Building a minibinder against a CDGSH iron-binding protein, one step at a time

The target is a bacterial protein with an iron-binding zinc finger CDGSH type domain, a small fold that typically holds an iron-sulfur cluster. The binder is an 88-residue helical minibinder. Everything below, shapes and rankings alike, comes out of a computer; nothing was tested at the bench.

Target sequence: MNPVIANNKPCKVTLEKSKEYFFCVCGKSGNQPFCDGSHAGTGLKPKLFTPEKTGSFYLCQCKQSANIPYCDGTHKQFTDAMIGEEGPAIQKGNDEAPDEKTSE
Starting binder sequence: SMFEDMEEFLDYLDDVVENDPLAQEAIENGMTPGDMRAAIQAAAFMDPEELEEAAEDIIEENKLSKKGEKALRKLMKDVYKENLKKQQ

Predicted starting complex, target first:
């Protein structure tokens, strides 16, 4: 499946240097923008990332950014009516992310 | 998009924070480096209304002086224009 558009606006979050975060790729997490395990059965994996700097960042909630987990402005293409629907983007997990099983 | 991967994007943020005279002026006048990165990201990727809202929130949150506010807004305008050029 393609990632679901969880929101058409990014969210500003504070991230800590060297801390591991699991970014929700599937768009179904109840803890956006981060993974809560809802990707199970979707064929999508979260993206593990570790910030190099402590600070505030805008993270993608549309899940369609070419630079996940970070907002790159792609959210502007989506209307409120499209929230909750699959978007057109094809996303791949981080090669370094934990993989419980091979995709399909 | 203008950035192909996460490393390129993060390098761009760090370069502006560390080397741009307007970023340094804003930091000297109340801006945290952490919120500077968020401001640069907003300027690079958001539309003018979203970017203005981000600027106002950051100015208020960091309690920037008038000098800091002017430096931040100029920086954000410069970043916005730079990213428009890369789209052409």
């Amino acid at each position: 499946m393609n990632p679901v558009i969880a929101n058409n606006k990014p969210c500003k979050v504070t991230l800590e240097k060297s801390k591991e975060y699991f970014f929700c790729v599937c768009g179904k997490s109840g803890n956006q923008p981060f993974c809560d395990g809802s990707h199970a059965g979707t064929g999508l994996k979260p993206k593990l990332f570790t910030p190099e700097k402590t600070g505030s960042f805008y993270l993608c909630q549309c899940k369609q950014s070419a630079n996940i987990p970070y907002c790159d402005g792609t959210h502007k293409q989506f209307t409120d009516a499209m929230i909750g629907e699959e978007g057109p983007a094809i996303q791949k997990g981080n090669d370094e992310a934990p993989d419980e099983k091979t995709s399909e | 998009s203008m950035f192909e991967d996460m490393e390129e994007f993060l390098d761009y943020l760090d370069d502006v924070v560390e080397n741009d005279p307007l970023a340094q002026e804003a930091i000297e006048n109340g801006m945290t480096p952490g919120d500077m990165r968020a401001a640069i990201q907003a300027a690079a990727f958001m539309d003018p209304e979203e970017l203005e809202e981000a600027a106002e929130d950051i100015i208020e949150e960091n309690k920037l002086s008038k000098k800091g506010e002017k430096a931040l807004r100029k920086l954000m305008k410069d970043v916005y224009k730079e990213n428009l050029k890369k789209q052409q």

The site on the target mixes three kinds of surface. Lysines K9, K12, K53 and K76 supply positive charge, F57, Y58 and Y70 supply aromatic rings, and S56, C71, D72 and H75 add polar groups and exposed backbone. In the starting model, the binder's helix 3 lies at the center: G34 and D35 bond to target S56, A38 and A42 sit against Y58, and Q41 hydrogen-bonds to the backbone of Y58 and C71. Binder helix 1 adds M6 against Y70 and D14 paired with K53, while helix 4 adds E50 at H75 and E61 at K12. Each step below edits the best design so far, called the baseline.

Step 1. What if the binder changes F to L at position 9, L to M at position 10, D to Y at position 14 and D to Y at position 35? In the baseline, F9 has no steady contact and L10 only grazes target F57. D14 forms a salt bridge with K53, and D35 has one with K12 plus a hydrogen bond to S56.

Prediction: the edited design ranks worse, so the baseline stays. Y14 now only brushes K53, and Y35 rests on K12 and S56 without the salt bridge. A likely reason is that tyrosine cannot replace aspartate's negative charge beside lysines.

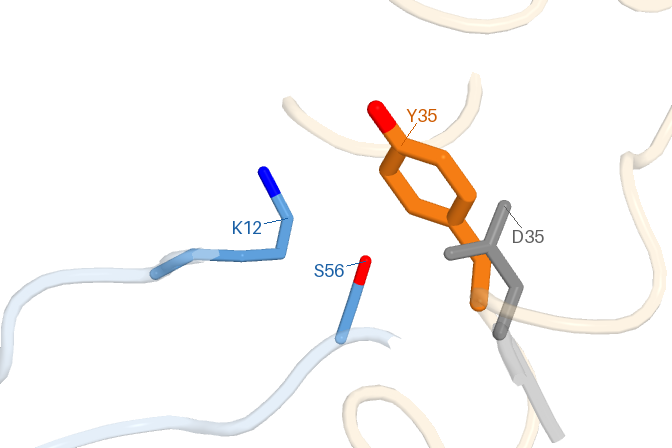
Close-up of D35Y beside target K12 and S56, with the old side chain gray, the new one orange and the target's residues blue. In every panel, a dashed line is a polar contact in that particular model; the discussion ignores those that don't recur across predictions.

Step 2. Can the center take F to W at position 9, R to T at position 37, A to F at position 38 and F to Y at position 45? Binder R37 lies against target F57 and near K53, a like charge. A38 touches S56 and Y58, F45 touches D72, and F9 touches nothing steadily.

Prediction: predicted affinity decreases sharply, and the baseline is kept. The model finds no placement it trusts, so the new contacts can't be read. Phenylalanine is much bulkier than alanine, which may matter at 38, but four edits came together.

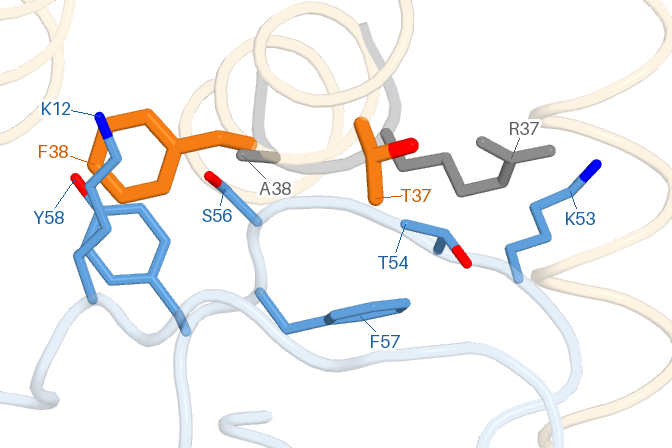
Close-up of A38F and R37T near target K12, K53, T54, S56, F57 and Y58.

Step 3. What does a single edit do, L to F at position 10? Binder L10 only grazes target F57.

Prediction: the design ranks better, and F10 joins the baseline. The new ring rests on both F57 and Y70, and the backbone of binder F45 gains a hydrogen bond to K76. The gain plausibly comes from an aromatic side chain meeting aromatic neighbors.

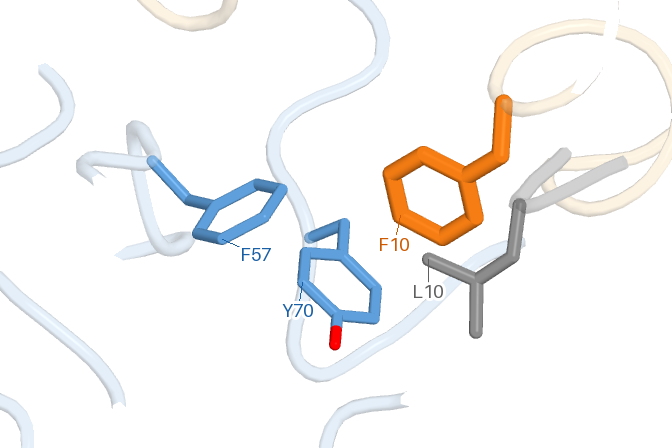
Close-up of L10F beside target F57 and Y70.

Step 4. How do M to L at position 6, F to W at position 45 and E to R at position 53 fare together? Binder M6 touches target N67 and Y70. F45 rests on D72 and bonds to K76 through its backbone, and E53 pairs with K9.

Prediction: predicted affinity decreases, leaving the baseline as it was. L6 keeps its neighbors, and W45 reaches C71 as well as D72 but loses the backbone bond. R53 has no steady partner, as expected when a positive side chain replaces a negative one near a lysine. The blame can't be divided.

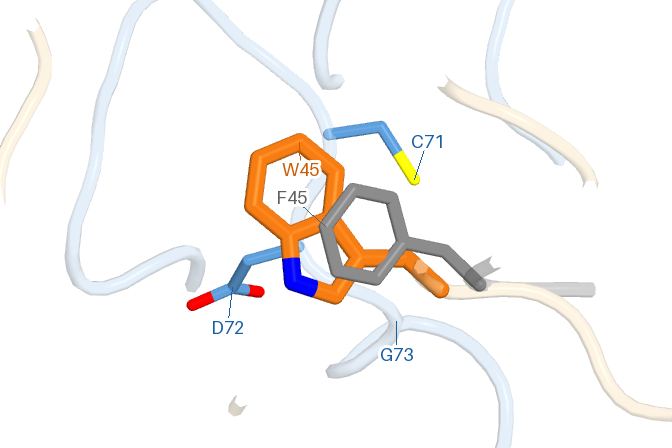
Close-up of F45W near target C71, D72 and G73.

Step 5. Would polar side chains suit the center, with R to Q at position 37, A to Q at position 38 and E to Y at position 61? Binder R37 lies on target F57. A38 touches K12, S56 and Y58 and shares a backbone hydrogen bond with S56, while E61 pairs with K12.

Prediction: the design ranks far worse and is set aside. No reliable placement emerges. Losing the negative charge opposite K12 could contribute, though the three edits can't be separated.

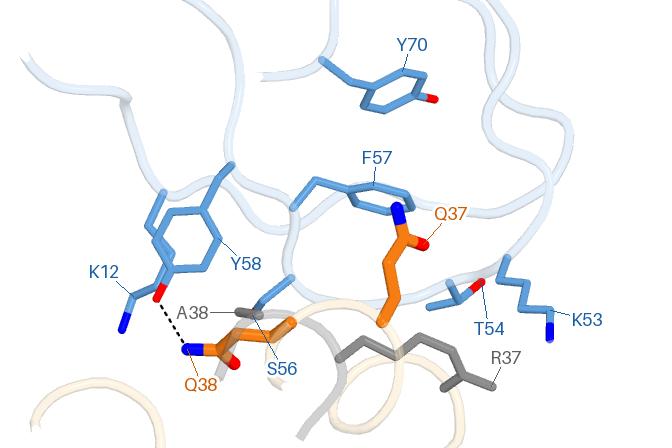
Close-up of A38Q and R37Q near target K12, K53, T54, S56, F57, Y58 and Y70.

Step 6. What follows from E to N at position 7, V to I at position 16, E to K at position 28 and R to Y at position 37? Only binder R37 meets the target, resting on F57 with its charge close to K53.

Prediction: predicted affinity increases, and all four edits enter the baseline. Y37 covers K53, G55 and F57, although D35 loses its salt bridge with K12. Tyrosine probably helps by putting a ring on F57 without a positive charge near K53, but the other edits may share the credit.

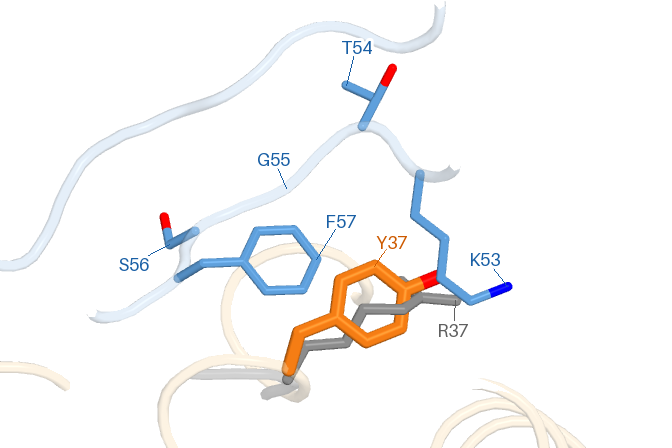
Close-up of R37Y near target K53, T54, G55, S56 and F57.

Step 7. Does the design tolerate D to N at position 5, F to K at position 10, V to I at position 17 and Y to L at position 37? Binder D5 grazes target N67, and V17 touches nothing. F10 lies on K53, F57 and Y70, and Y37 on K53, G55 and F57.

Prediction: this version ranks worse, so the baseline doesn't move. K10 gains a salt bridge with target E52 but leaves the rings, and L37 keeps only F57. M6 also loses N67, and F45 its bond to K76. One new charge pair probably doesn't repay the lost aromatic contact.

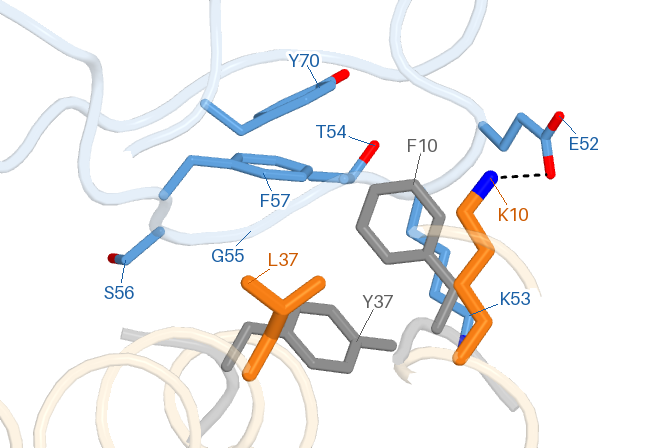
Close-up of Y37L and F10K near target E52, K53, T54, G55, S56, F57 and Y70.

Step 8. What about the rim, with D to N at position 5, D to S at position 47 and I to L at position 58? These binder residues only graze the target, at N67, K76 and K12 respectively.

Prediction: predicted affinity increases, and the three edits are carried forward. Yet each new residue touches its old neighbor just as lightly, so the contacts don't explain the gain.

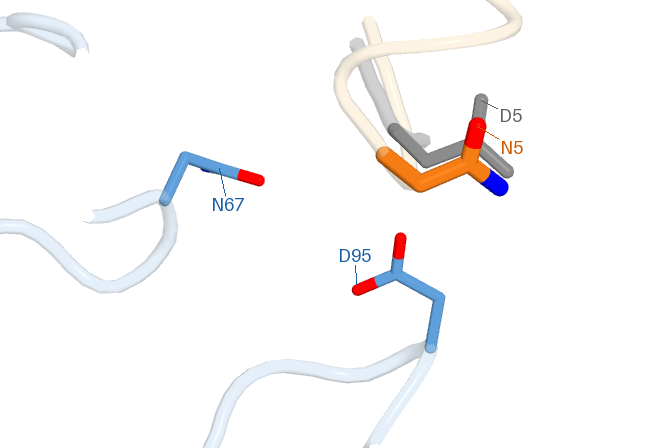
Close-up of D5N near target N67 and D95.

Step 9. Can close relatives stand in, with D to E at position 35, A to N at position 38 and E to Q at position 61? Binder D35 hydrogen-bonds to target S56, A38 sits on K12, S56 and Y58 with a backbone bond to S56, and E61 pairs with K12.

Prediction: the design ranks far worse, and the baseline holds. The model can't place it with confidence. Glutamine lacks the charge for a salt bridge with K12, one possible factor among three edits.

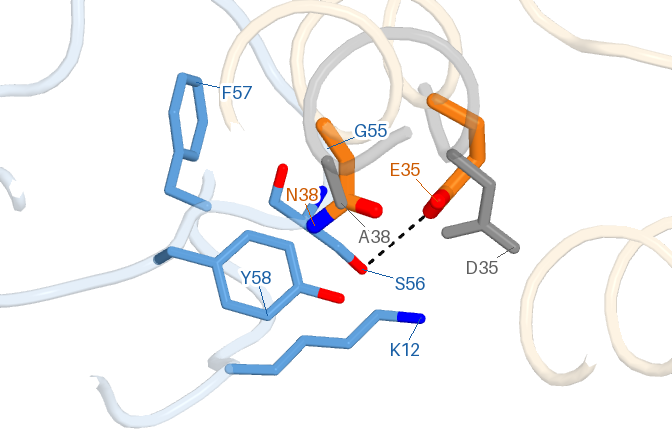
Close-up of A38N and D35E near target K12, G55, S56, F57 and Y58.

Step 10. Does T to S at position 32 matter? This binder loop residue has no steady contact with the target.

Prediction: the ranking is essentially unchanged, and the edit isn't kept. S32 doesn't reach the target either, which fits the flat result.

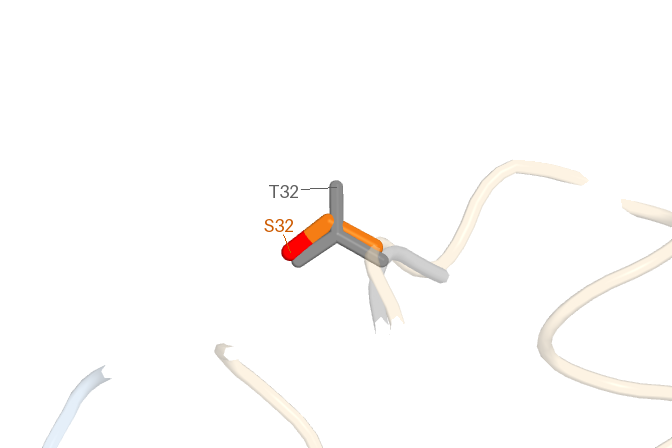
Close-up of T32S, with no target residue near enough to be drawn.

Step 11. What do L to Y at position 13, A to E at position 38 and L to E at position 58 do? Binder L13 grazes target F57, and L58 grazes K12. A38 rests on K12, S56 and Y58 and has its backbone bond to S56.

Prediction: predicted affinity decreases by a wide margin, so the baseline remains. Again the pose can't be trusted. Two glutamates near K12 might look favorable by charge, but glutamate is also far larger than alanine, which may count against it at 38.

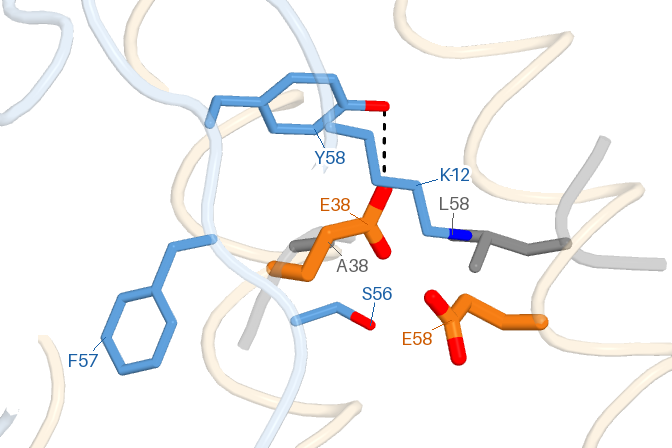
Close-up of A38E and L58E near target K12, S56, F57 and Y58.

Step 12. Would a longer acid help, D to E at position 57? Binder D57 only grazes target K12.

Prediction: the design ranks about level with the baseline, which is kept. E57 does form a salt bridge with K12. Perhaps it adds little because binder E61 already pairs with that lysine.

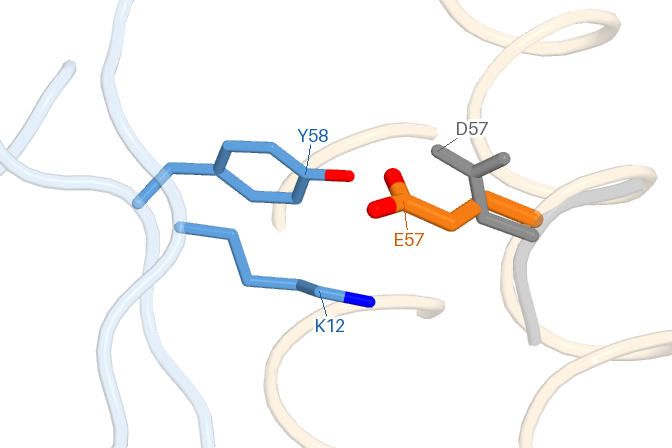
Close-up of D57E near target K12 and Y58.

Step 13. What if N goes back to D at position 5, with D to P at position 35, A to Q at position 42 and E to Q at position 61? Binder N5 grazes target N67, D35 hydrogen-bonds to S56, A42 grazes Y58, and E61 pairs with K12.

Prediction: this one ranks far worse and is dropped. No dependable pose is found. Proline fits poorly within a helix, so P35 is a reasonable suspect, but not an isolated one.

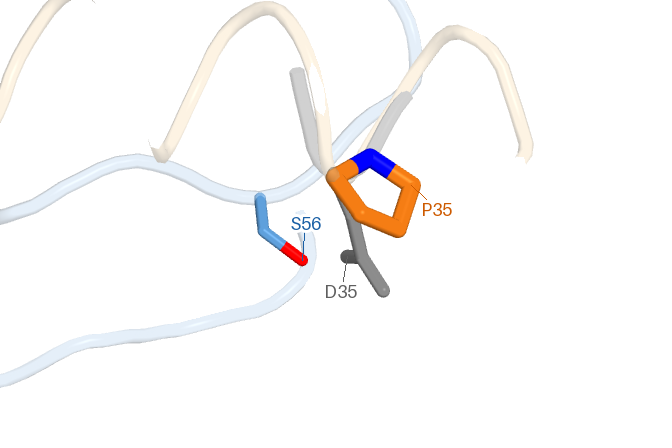
Close-up of D35P near target S56, with the variant laid onto the earlier design's pose.

Step 14. Can edits away from the interface matter, with E to K at position 4, L to I at position 51 and K to A at position 86? None of these binder residues has a steady target contact.

Prediction: predicted affinity increases, and all three edits join the baseline. The new residues don't make steady contact either, so the interface offers no explanation.

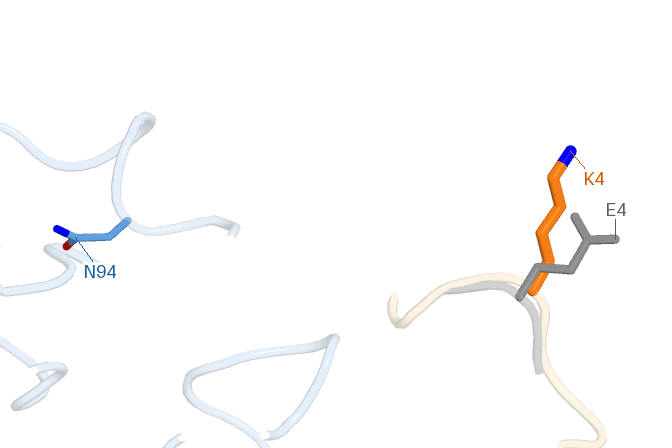
Close-up of E4K near target N94.

Step 15. How does the design respond to I to V at position 16, V to I at position 17, E to A at position 25 and S to D at position 47? Binder S47 grazes target K76; the others touch nothing steadily.

Prediction: the design ranks worse, and the baseline stands. D47 still only grazes K76, and the other three remain out of contact. The contacts leave the drop unexplained.

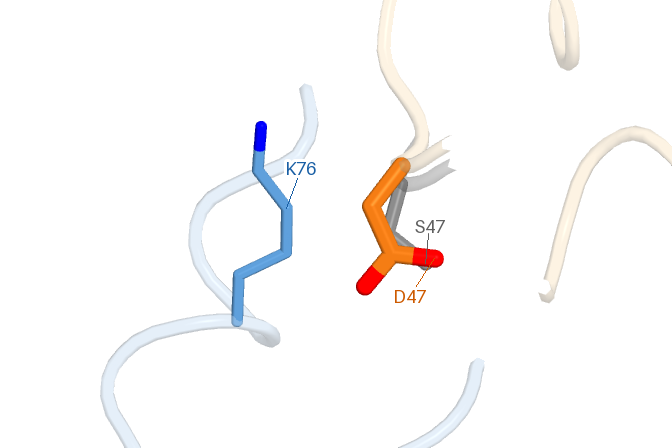
Close-up of S47D near target K76.

Step 16. Is there room for G to A at position 34, Y to F at position 37 and A to M at position 38? Binder G34 and A38 both share backbone hydrogen bonds with target S56. A38 also rests on K12, S56 and Y58, and Y37 on K53, G55 and F57.

Prediction: predicted affinity decreases greatly, so nothing is carried over. M38 touches more, adding F57, but both backbone bonds disappear, as do D35's bond to S56 and F45's to K76. F37 keeps only F57. The added bulk at 34 and 38 may push the helix off S56.

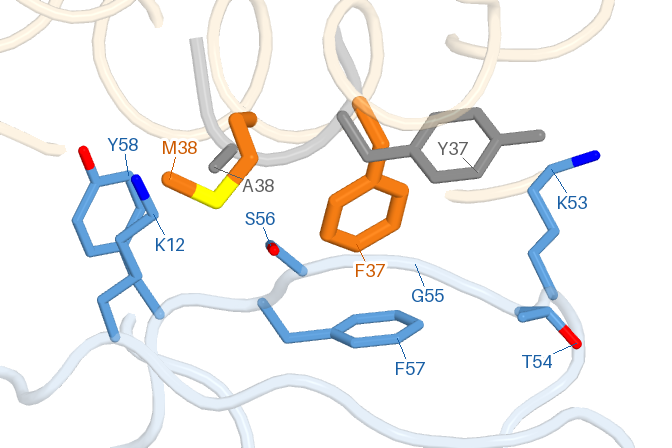
Close-up of A38M and Y37F near target K12, K53, T54, G55, S56, F57 and Y58.

Step 17. What happens with F to D at position 10, D to R at position 14 and E to I at position 50? Binder F10 lies on target K53 and Y70, D14 pairs with K53, and E50 hydrogen-bonds to H75.

Prediction: the design ranks far worse, and the baseline survives. D10 and R14 lose steady contact, and I50 turns to K9. F45 gains C71 and G73, but G34 loses its bond to S56. Arginine beside K53 sets like charges together, one probable cost among several.

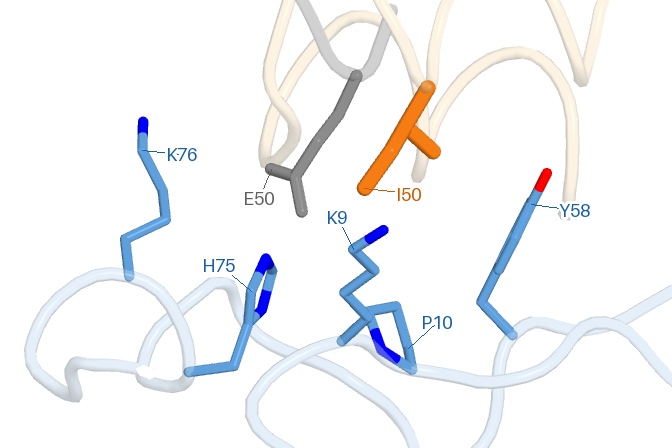
Close-up of E50I near target K9, P10, Y58, H75 and K76.

Step 18. Does K to L at position 81 change anything? This binder residue has no steady target contact.

Prediction: no real change in rank, and the baseline is retained. L81 stays clear of the target too, consistent with that result.

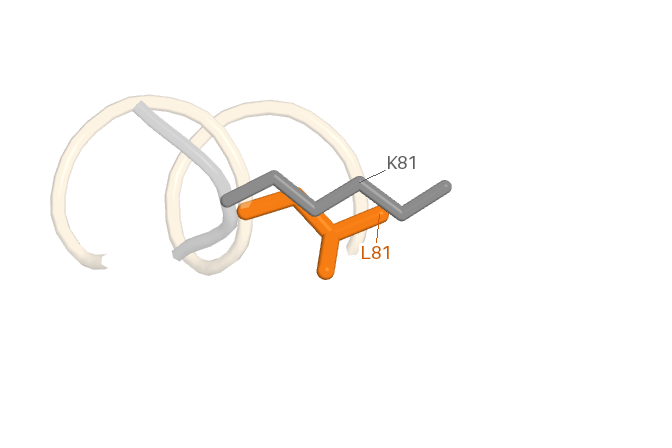
Close-up of K81L, with no target residue near enough to be drawn.

The best design overall is therefore the baseline from step 14, which combines the edits of steps 3, 6, 8 and 14. It ranks far better than the start, with a confidently modelled interface.

Final binder sequence: SMFKNMNEFFDYLDDIVENDPLAQEAIKNGMTPGDMYAAIQAAAFMSPEEIEEAAEDLIEENKLSKKGEKALRKLMKDVYKENLKAQQ

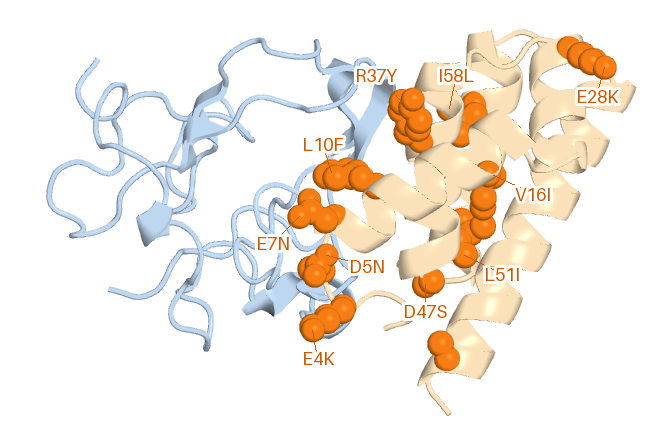
The whole final complex, target pale blue and binder pale orange, with side chains that differ from the start as orange spheres.

What does this target want from a binder? The predictions favor a close-fitting helix 3. Position 34 does best as glycine and 38 as alanine: every larger residue tried there ranks far worse, though always alongside other edits. Position 35 favors aspartate, bonded to target S56. Position 37 favors tyrosine over the arginine, threonine, glutamine, leucine and phenylalanine also seen there, again without an isolated test. Position 45 favors phenylalanine over tyrosine or tryptophan, with the same caution.

Around that center, position 10 wants an aromatic ring for target F57 and Y70, and here the single edit to phenylalanine is the clearest evidence. Acids look best at 14, facing K53, at 61, facing K12, and at 50, beside H75. Q41 and M46 keep their contacts throughout the final model but were never varied, so their importance is untested.

What to avoid, on these predictions, is bulk at 34 and 38, lost negative charge opposite the lysines, and polar or charged replacements for the ring at 10. A new contact is no guarantee of a better rank, and some gains come from edits the contacts can't explain.